# Shaping a nanobody against ribosomal protein S24e

The target is protein S24e of the 30S ribosomal subunit, from a Nitrososphaerales archaeon. The site spans a loop leading into a helix, a nearby strand, and a helical stretch toward the C-terminus.

Target sequence: MAFEVIEERENPLLNRREVICVFPDGAGKITRADVVKAVSEKFSVPSEQIIPISIKHSHGIRDITATVYIYKNLDDAKRQLPKHIILRLLPKEERKKLLEQQRKPKEEKKQ

Starting nanobody: QVQLQESGGGLVQAGGSLRLSCAASGSISDDDDMTWYRQAPGKQREWVATMLTEHLTVYASSVEGRFTLSRDNAKNTVYLQMNSLKPEDTAVYYCNLESPDGDYWGQGTQVTVSS

Every structure and outcome here comes from computation, with no measurement behind it. Residues are numbered sequentially along each chain, rather than by an antibody scheme. All swaps are in the nanobody, and each mutant is built from and compared with the working design, the best so far.

## 1. What does E98Y do in CDR3?

Result: E98Y is predicted to be helpful. The starting nanobody has no reliable placement, whereas Y98 hydrogen-bonds to target R32 and packs against R32 and R88. A ring probably gives these arginines a broad surface that glutamate cannot, despite its complementary charge. This becomes the working design.

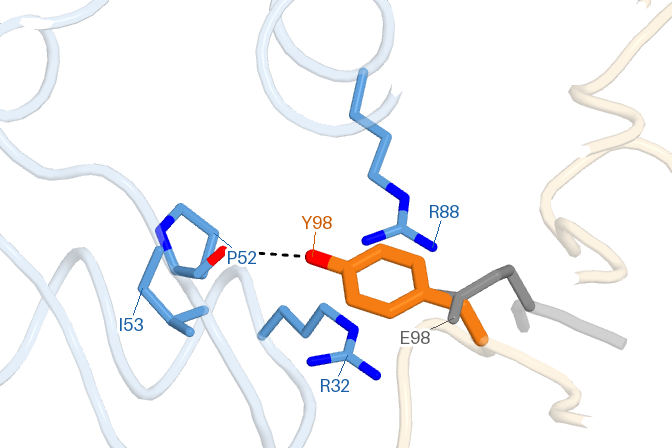
E98Y near target R32 and R88, with the old side chain gray, the new one orange and target residues blue. Here and below, any dashes link polar atoms that lie close in one sampled model; the description keeps to bonds found in a majority of the models.

## 2. How does D33R fare in CDR1?

Result: D33R is a large predicted loss. D33 forms a salt bridge with target R88, and the mutant has no dependable pose. A long, positive side chain plausibly crowds and repels that arginine. D33 stays.

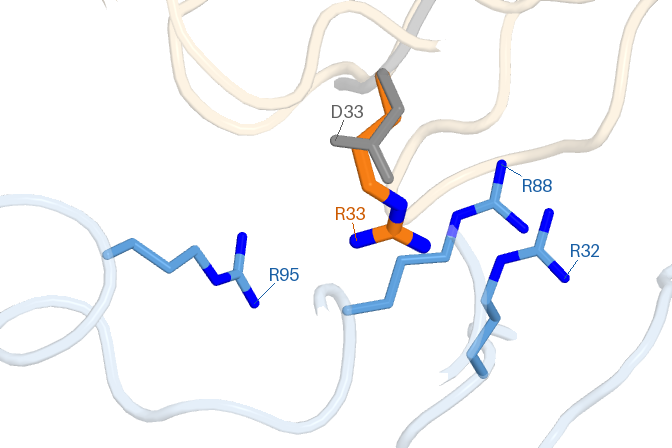
D33R laid onto the earlier design's pose, with target R32, R88 and R95.

## 3. What follows from G102Y in CDR3?

Result: G102Y is predicted to diminish binding. The glycine backbone hydrogen-bonds to target R32; tyrosine instead lies against target H57. Nanobody D101 and Y104 both lose their own contacts with H57. Glycine, which stays, may permit a loop shape that serves its neighbors.

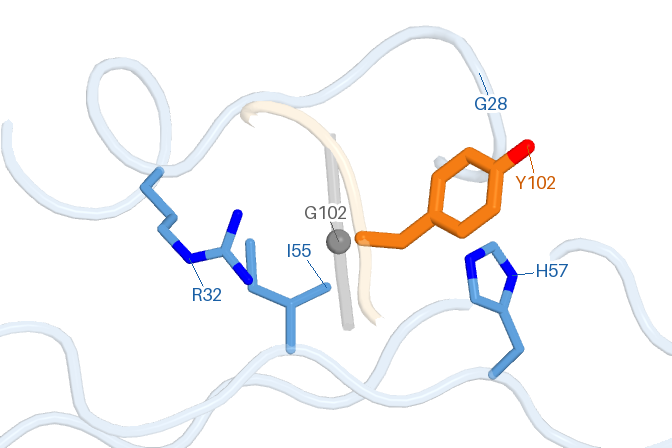
G102Y with target G28, R32, I55 and H57.

## 4. What about D33Y?

Result: D33Y is predicted to be very harmful. The aspartate's salt bridge to target R88 goes, and no convincing pose remains. Tyrosine is uncharged, so its bulk may be a problem it shares with arginine. The working design is unchanged.

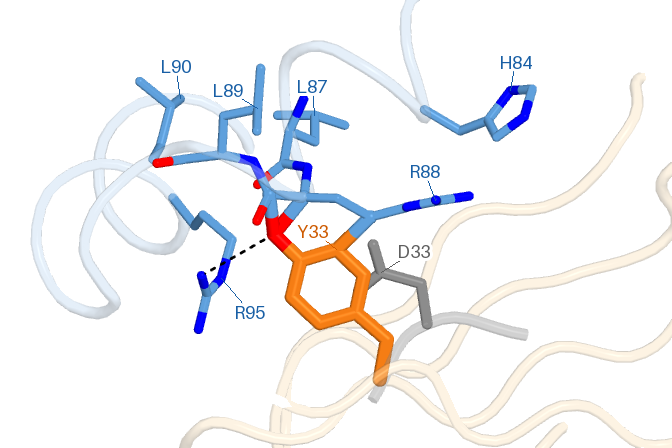
D33Y with target H84, L87, R88 and R95.

## 5. How do L52F/L56W/Y98L act together?

Result: The trio is predicted to diminish binding sharply, leaving the placement uncertain. In the working design, CDR2's L52 rests on target L87 and R88, L56 on target L98 and L99, and Y98 on target R32 and R88. Enlarging both leucines could crowd the helical surface while position 98 loses its ring, but the effects cannot be separated. None is kept.

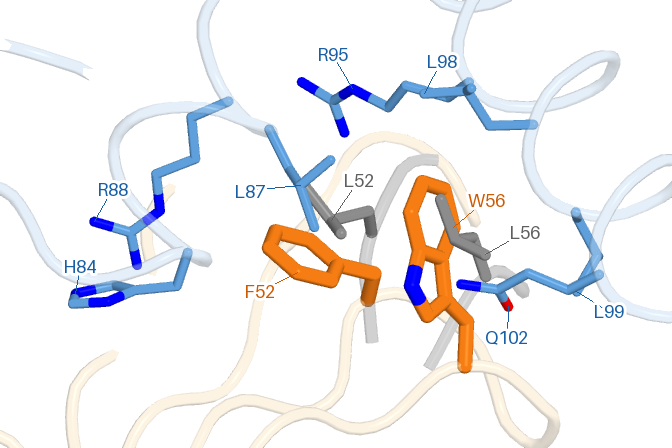
L52F and L56W with target L87, R88, L98 and L99.

## 6. What does V58S change in CDR2?

Result: V58S brings a predicted loss. Valine packs against target K83, H84 and L87, while serine only grazes K83 and L87. A small polar side chain probably covers too little of this surface. V58 remains.

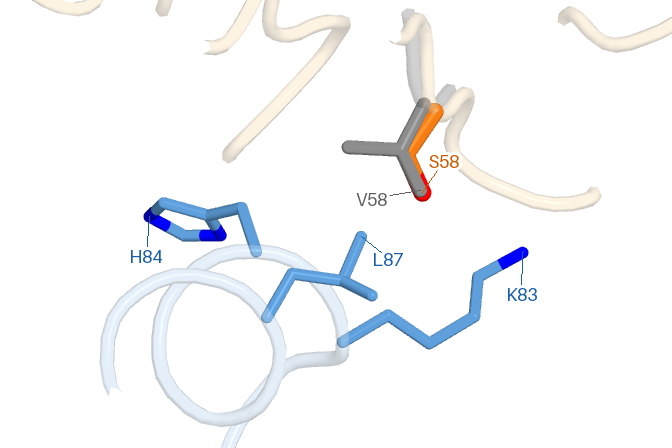
V58S with target K83, H84 and L87.

## 7. How does L56N compare?

Result: L56N is predicted to be harmful, and the mutant cannot be placed with confidence. L56 nestles against target L98 and L99. Asparagine is similar in size but polar, which likely suits those leucines poorly. The swap is dropped.

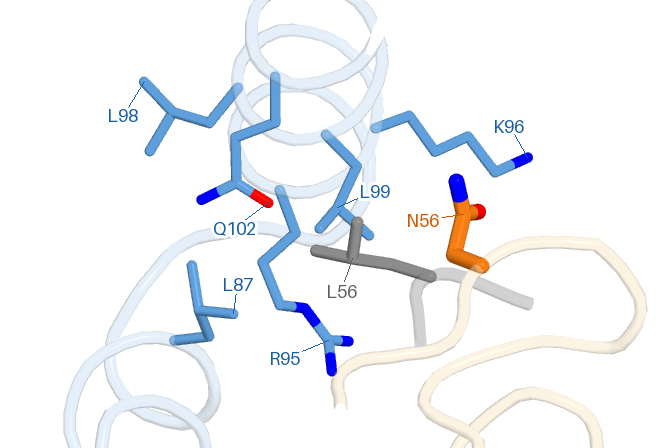
L56N with target R95, L98 and L99.

## 8. What comes of T35V/Y98L/D101E?

Result: Together they give a large predicted loss, with no trustworthy pose. Valine lacks the hydroxyl by which CDR1's T35 bonds to target R88, and leucine lacks Y98's ring and its bond to target R32. CDR3's D101 bonds to target H57 through its backbone, which glutamate could in principle still do. No single swap can be blamed, and none carries forward.

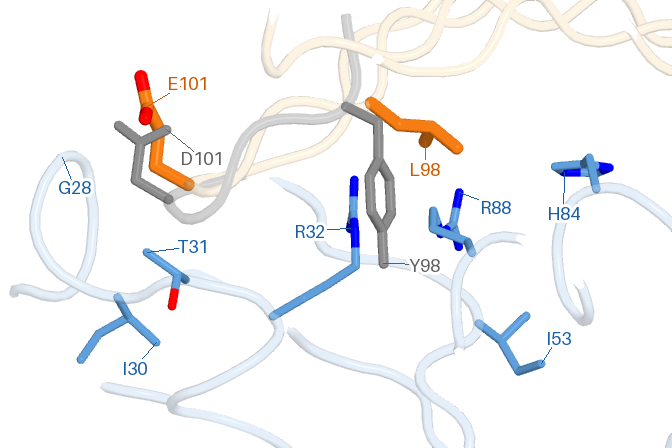
Y98L and D101E with target T31, R32, I53 and R88.

## 9. What does N96K/P100T/D103G do to CDR3?

Result: This combination is predicted to be severely harmful, and the pose becomes unreliable. N96 only brushes target R88, while P100 packs on target T31 and pairs backbones with R32. D103 does more: it forms a salt bridge with target R32, lies against S54 and I55, and hydrogen-bonds to the I55 backbone. Losing that carboxylate is a plausible cause, though lysine near R88 or a looser loop could contribute. All three are discarded.

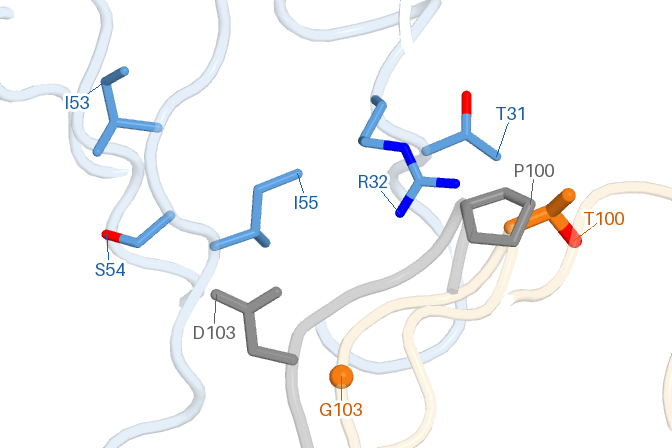
D103G and P100T with target T31, R32, S54 and I55.

## 10. How does D101Y fare?

Result: D101Y is predicted to boost binding. Tyrosine retains the backbone hydrogen bond to target H57 and adds packing along the target loop of G28, K29, I30 and T31. That coverage seems to outweigh the loss of nanobody T35's bond to target R88. The working design now carries Y98 and Y101.

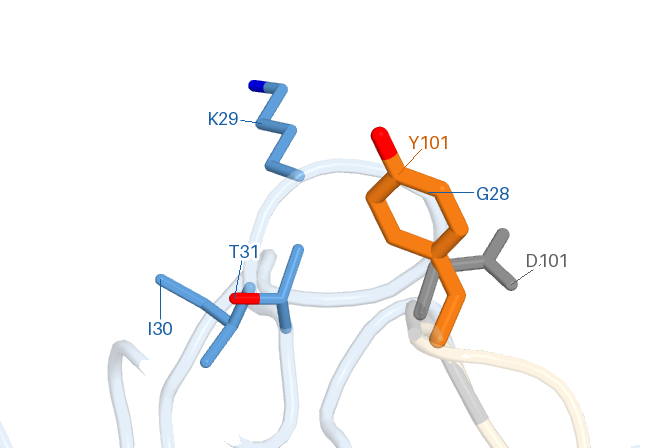
D101Y with target G28, K29, I30 and T31.

## 11. What happens with L56Y?

Result: A loss is predicted for L56Y. Leucine here packs against target R95, L98 and L99; tyrosine touches K96 and L99 instead. Nanobody L52, E54 and V58 also lose contacts with target R88, K96 and H84, respectively. The larger ring may shift CDR2, suggesting that this spot prefers a compact nonpolar side chain. L56 is retained.

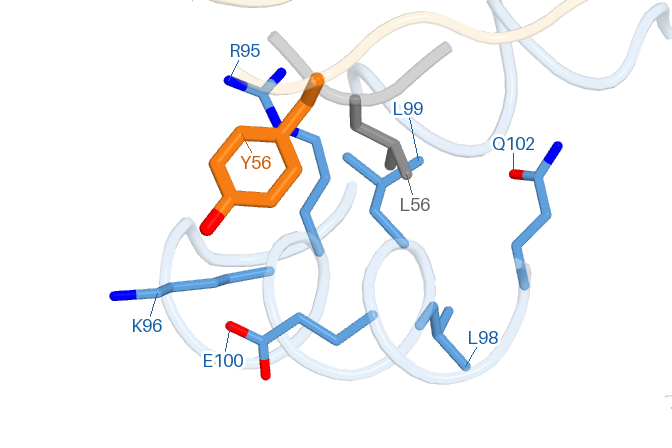
L56Y with target R95, K96, L98 and L99.

## 12. What is the effect of D103E?

Result: D103E is predicted to diminish binding. Aspartate's salt bridge to target R32 and its hydrogen bonds to I55 disappear, leaving glutamate in faint contact with S54 and I55. Nanobody Y101 also loses target I30, and G102 its bond to R32. The charge is the same, so side-chain length appears to matter. D103 stays.

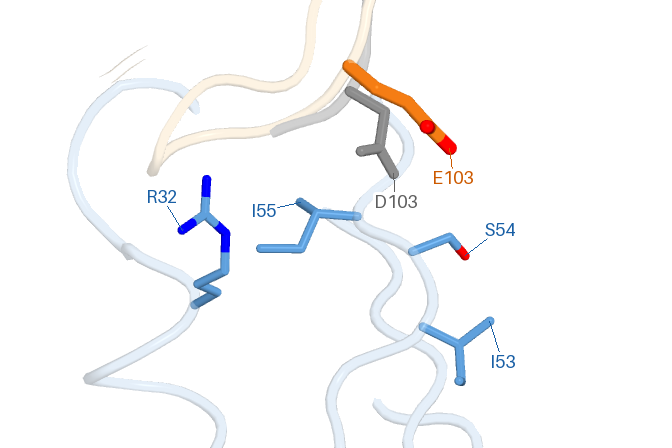
D103E with target R32, I53, S54 and I55.

## 13. What about P100Y?

Result: P100Y is predicted to be harmless, with no clear gain. The backbone pairing with target R32 survives, perhaps explaining the tolerance, though packing on target T31 goes. Nanobody D103 gains a backbone bond to target H57, while Y98 loses its bond to R32, Y101 its contact with I30, and framework W47 its contact with P82. The working design keeps proline.

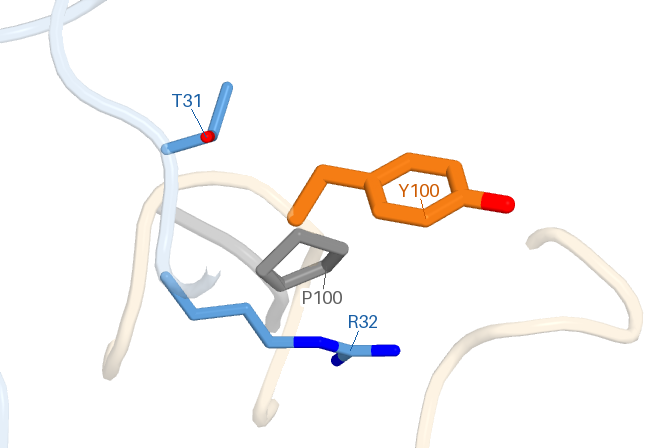
P100Y with target T31 and R32.

## 14. How do T35H/Y101L/Y104D act together?

Result: They are predicted to diminish binding greatly, and no credible pose emerges. T35 sits only lightly against target H84 and R88, but Y101 covers the target's G28–T31 loop and CDR3's Y104 packs on target H57. Removing both rings may cost too much surface, or histidine may crowd position 35; this mutant cannot distinguish the two. It is set aside.

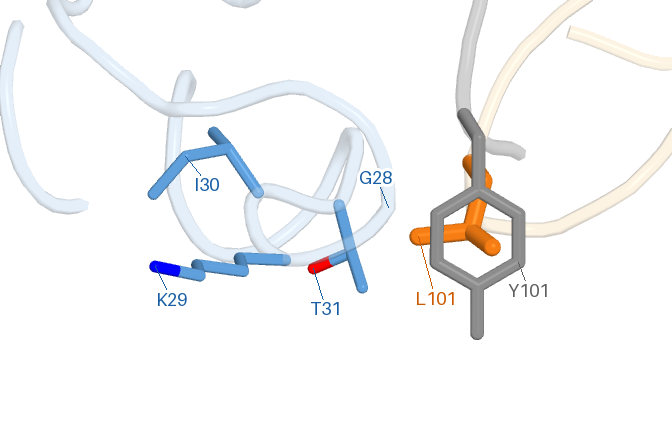
Y101L with target G28, K29, I30 and T31.

## 15. What does Y101N do?

Result: Y101N is a predicted loss. Tyrosine's packing on the target loop and its backbone bond to H57 give way to glancing contacts with target G28, I30, T31, I55 and H57. Like the original aspartate, asparagine seems too small to cover the loop. Y101 remains.

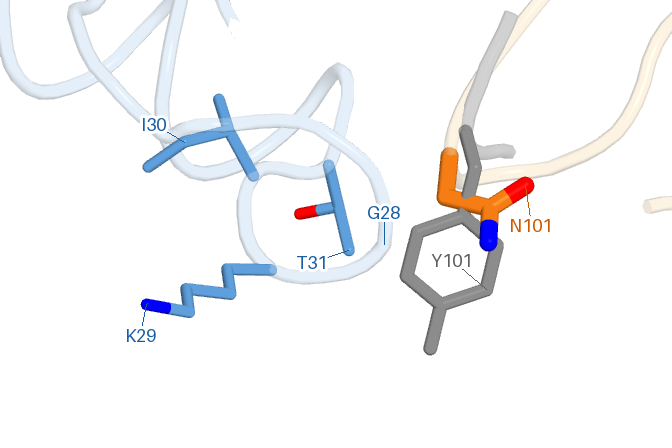
Y101N with target G28, K29, I30 and T31.

## 16. What comes of D33T/V58Y/Y98W?

Result: The three together are a predicted gain. T33 gives up the salt bridge to target R88 but still packs against it, and hydrogen-bonds to target R95. W98 loses tyrosine's bond to target R32, yet keeps packing on both arginines, reaches I53 and bonds to the R88 backbone. Y58 retains only target L87 of valine's contacts.

Nanobody L52 trades packing on target R88 for a backbone bond to R95, and W47 loses its P82 contact and H84 hydrogen bond. No one swap can be credited, but the salt bridge at position 33 appears dispensable in this setting. All three are kept.

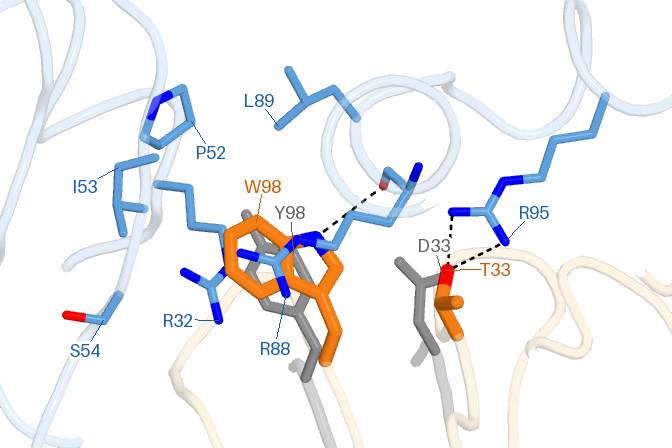
Y98W and D33T with target R32, I53, R88 and R95.

## What does this target want from a binder?

The best design overall carries D33T/V58Y/E98W/D101Y. It is a large predicted gain over the start, with a moderately confident modelled interface.

Final nanobody: QVQLQESGGGLVQAGGSLRLSCAASGSISDDDTMTWYRQAPGKQREWVATMLTEHLTYYASSVEGRFTLSRDNAKNTVYLQMNSLKPEDTAVYYCNLWSPYGDYWGQGTQVTVSS

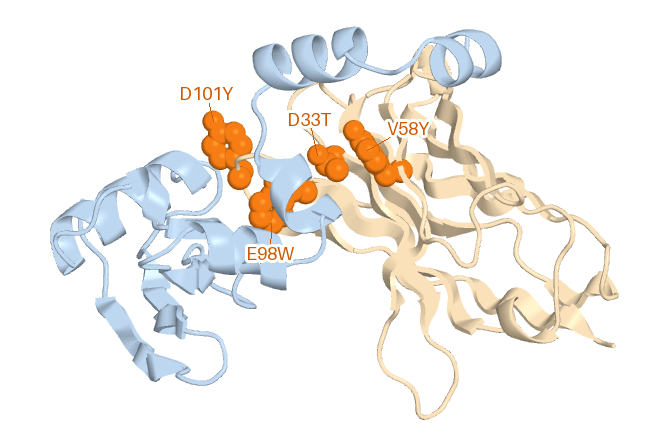
The final complex, with the target pale blue, the nanobody pale orange and side chains that differ from the start as orange spheres.

In CDR3, the predictions favor an aromatic ring at 98 against target R32 and R88, and tyrosine at 101 across the G28–T31 loop. They favor glycine at 102 and aspartate at 103, which hold target R32 and the strand at I55. Position 100 contributes through its backbone and accepts proline or tyrosine.

Along the target's helical stretch, they favor a short polar residue at nanobody position 33 near target R88 and R95, leucine at 56 against target L98 and L99, and a side chain with nonpolar surface at 58 against target L87. Nanobody L52 also covers L87, while framework Y37 and W47 meet target H84, though none of these is tested alone.

The predictions argue against long or bulky residues at 33, polar or larger replacements at 56, serine at 58, small polar residues at 101, a ring at 102, and even one extra methylene at 103.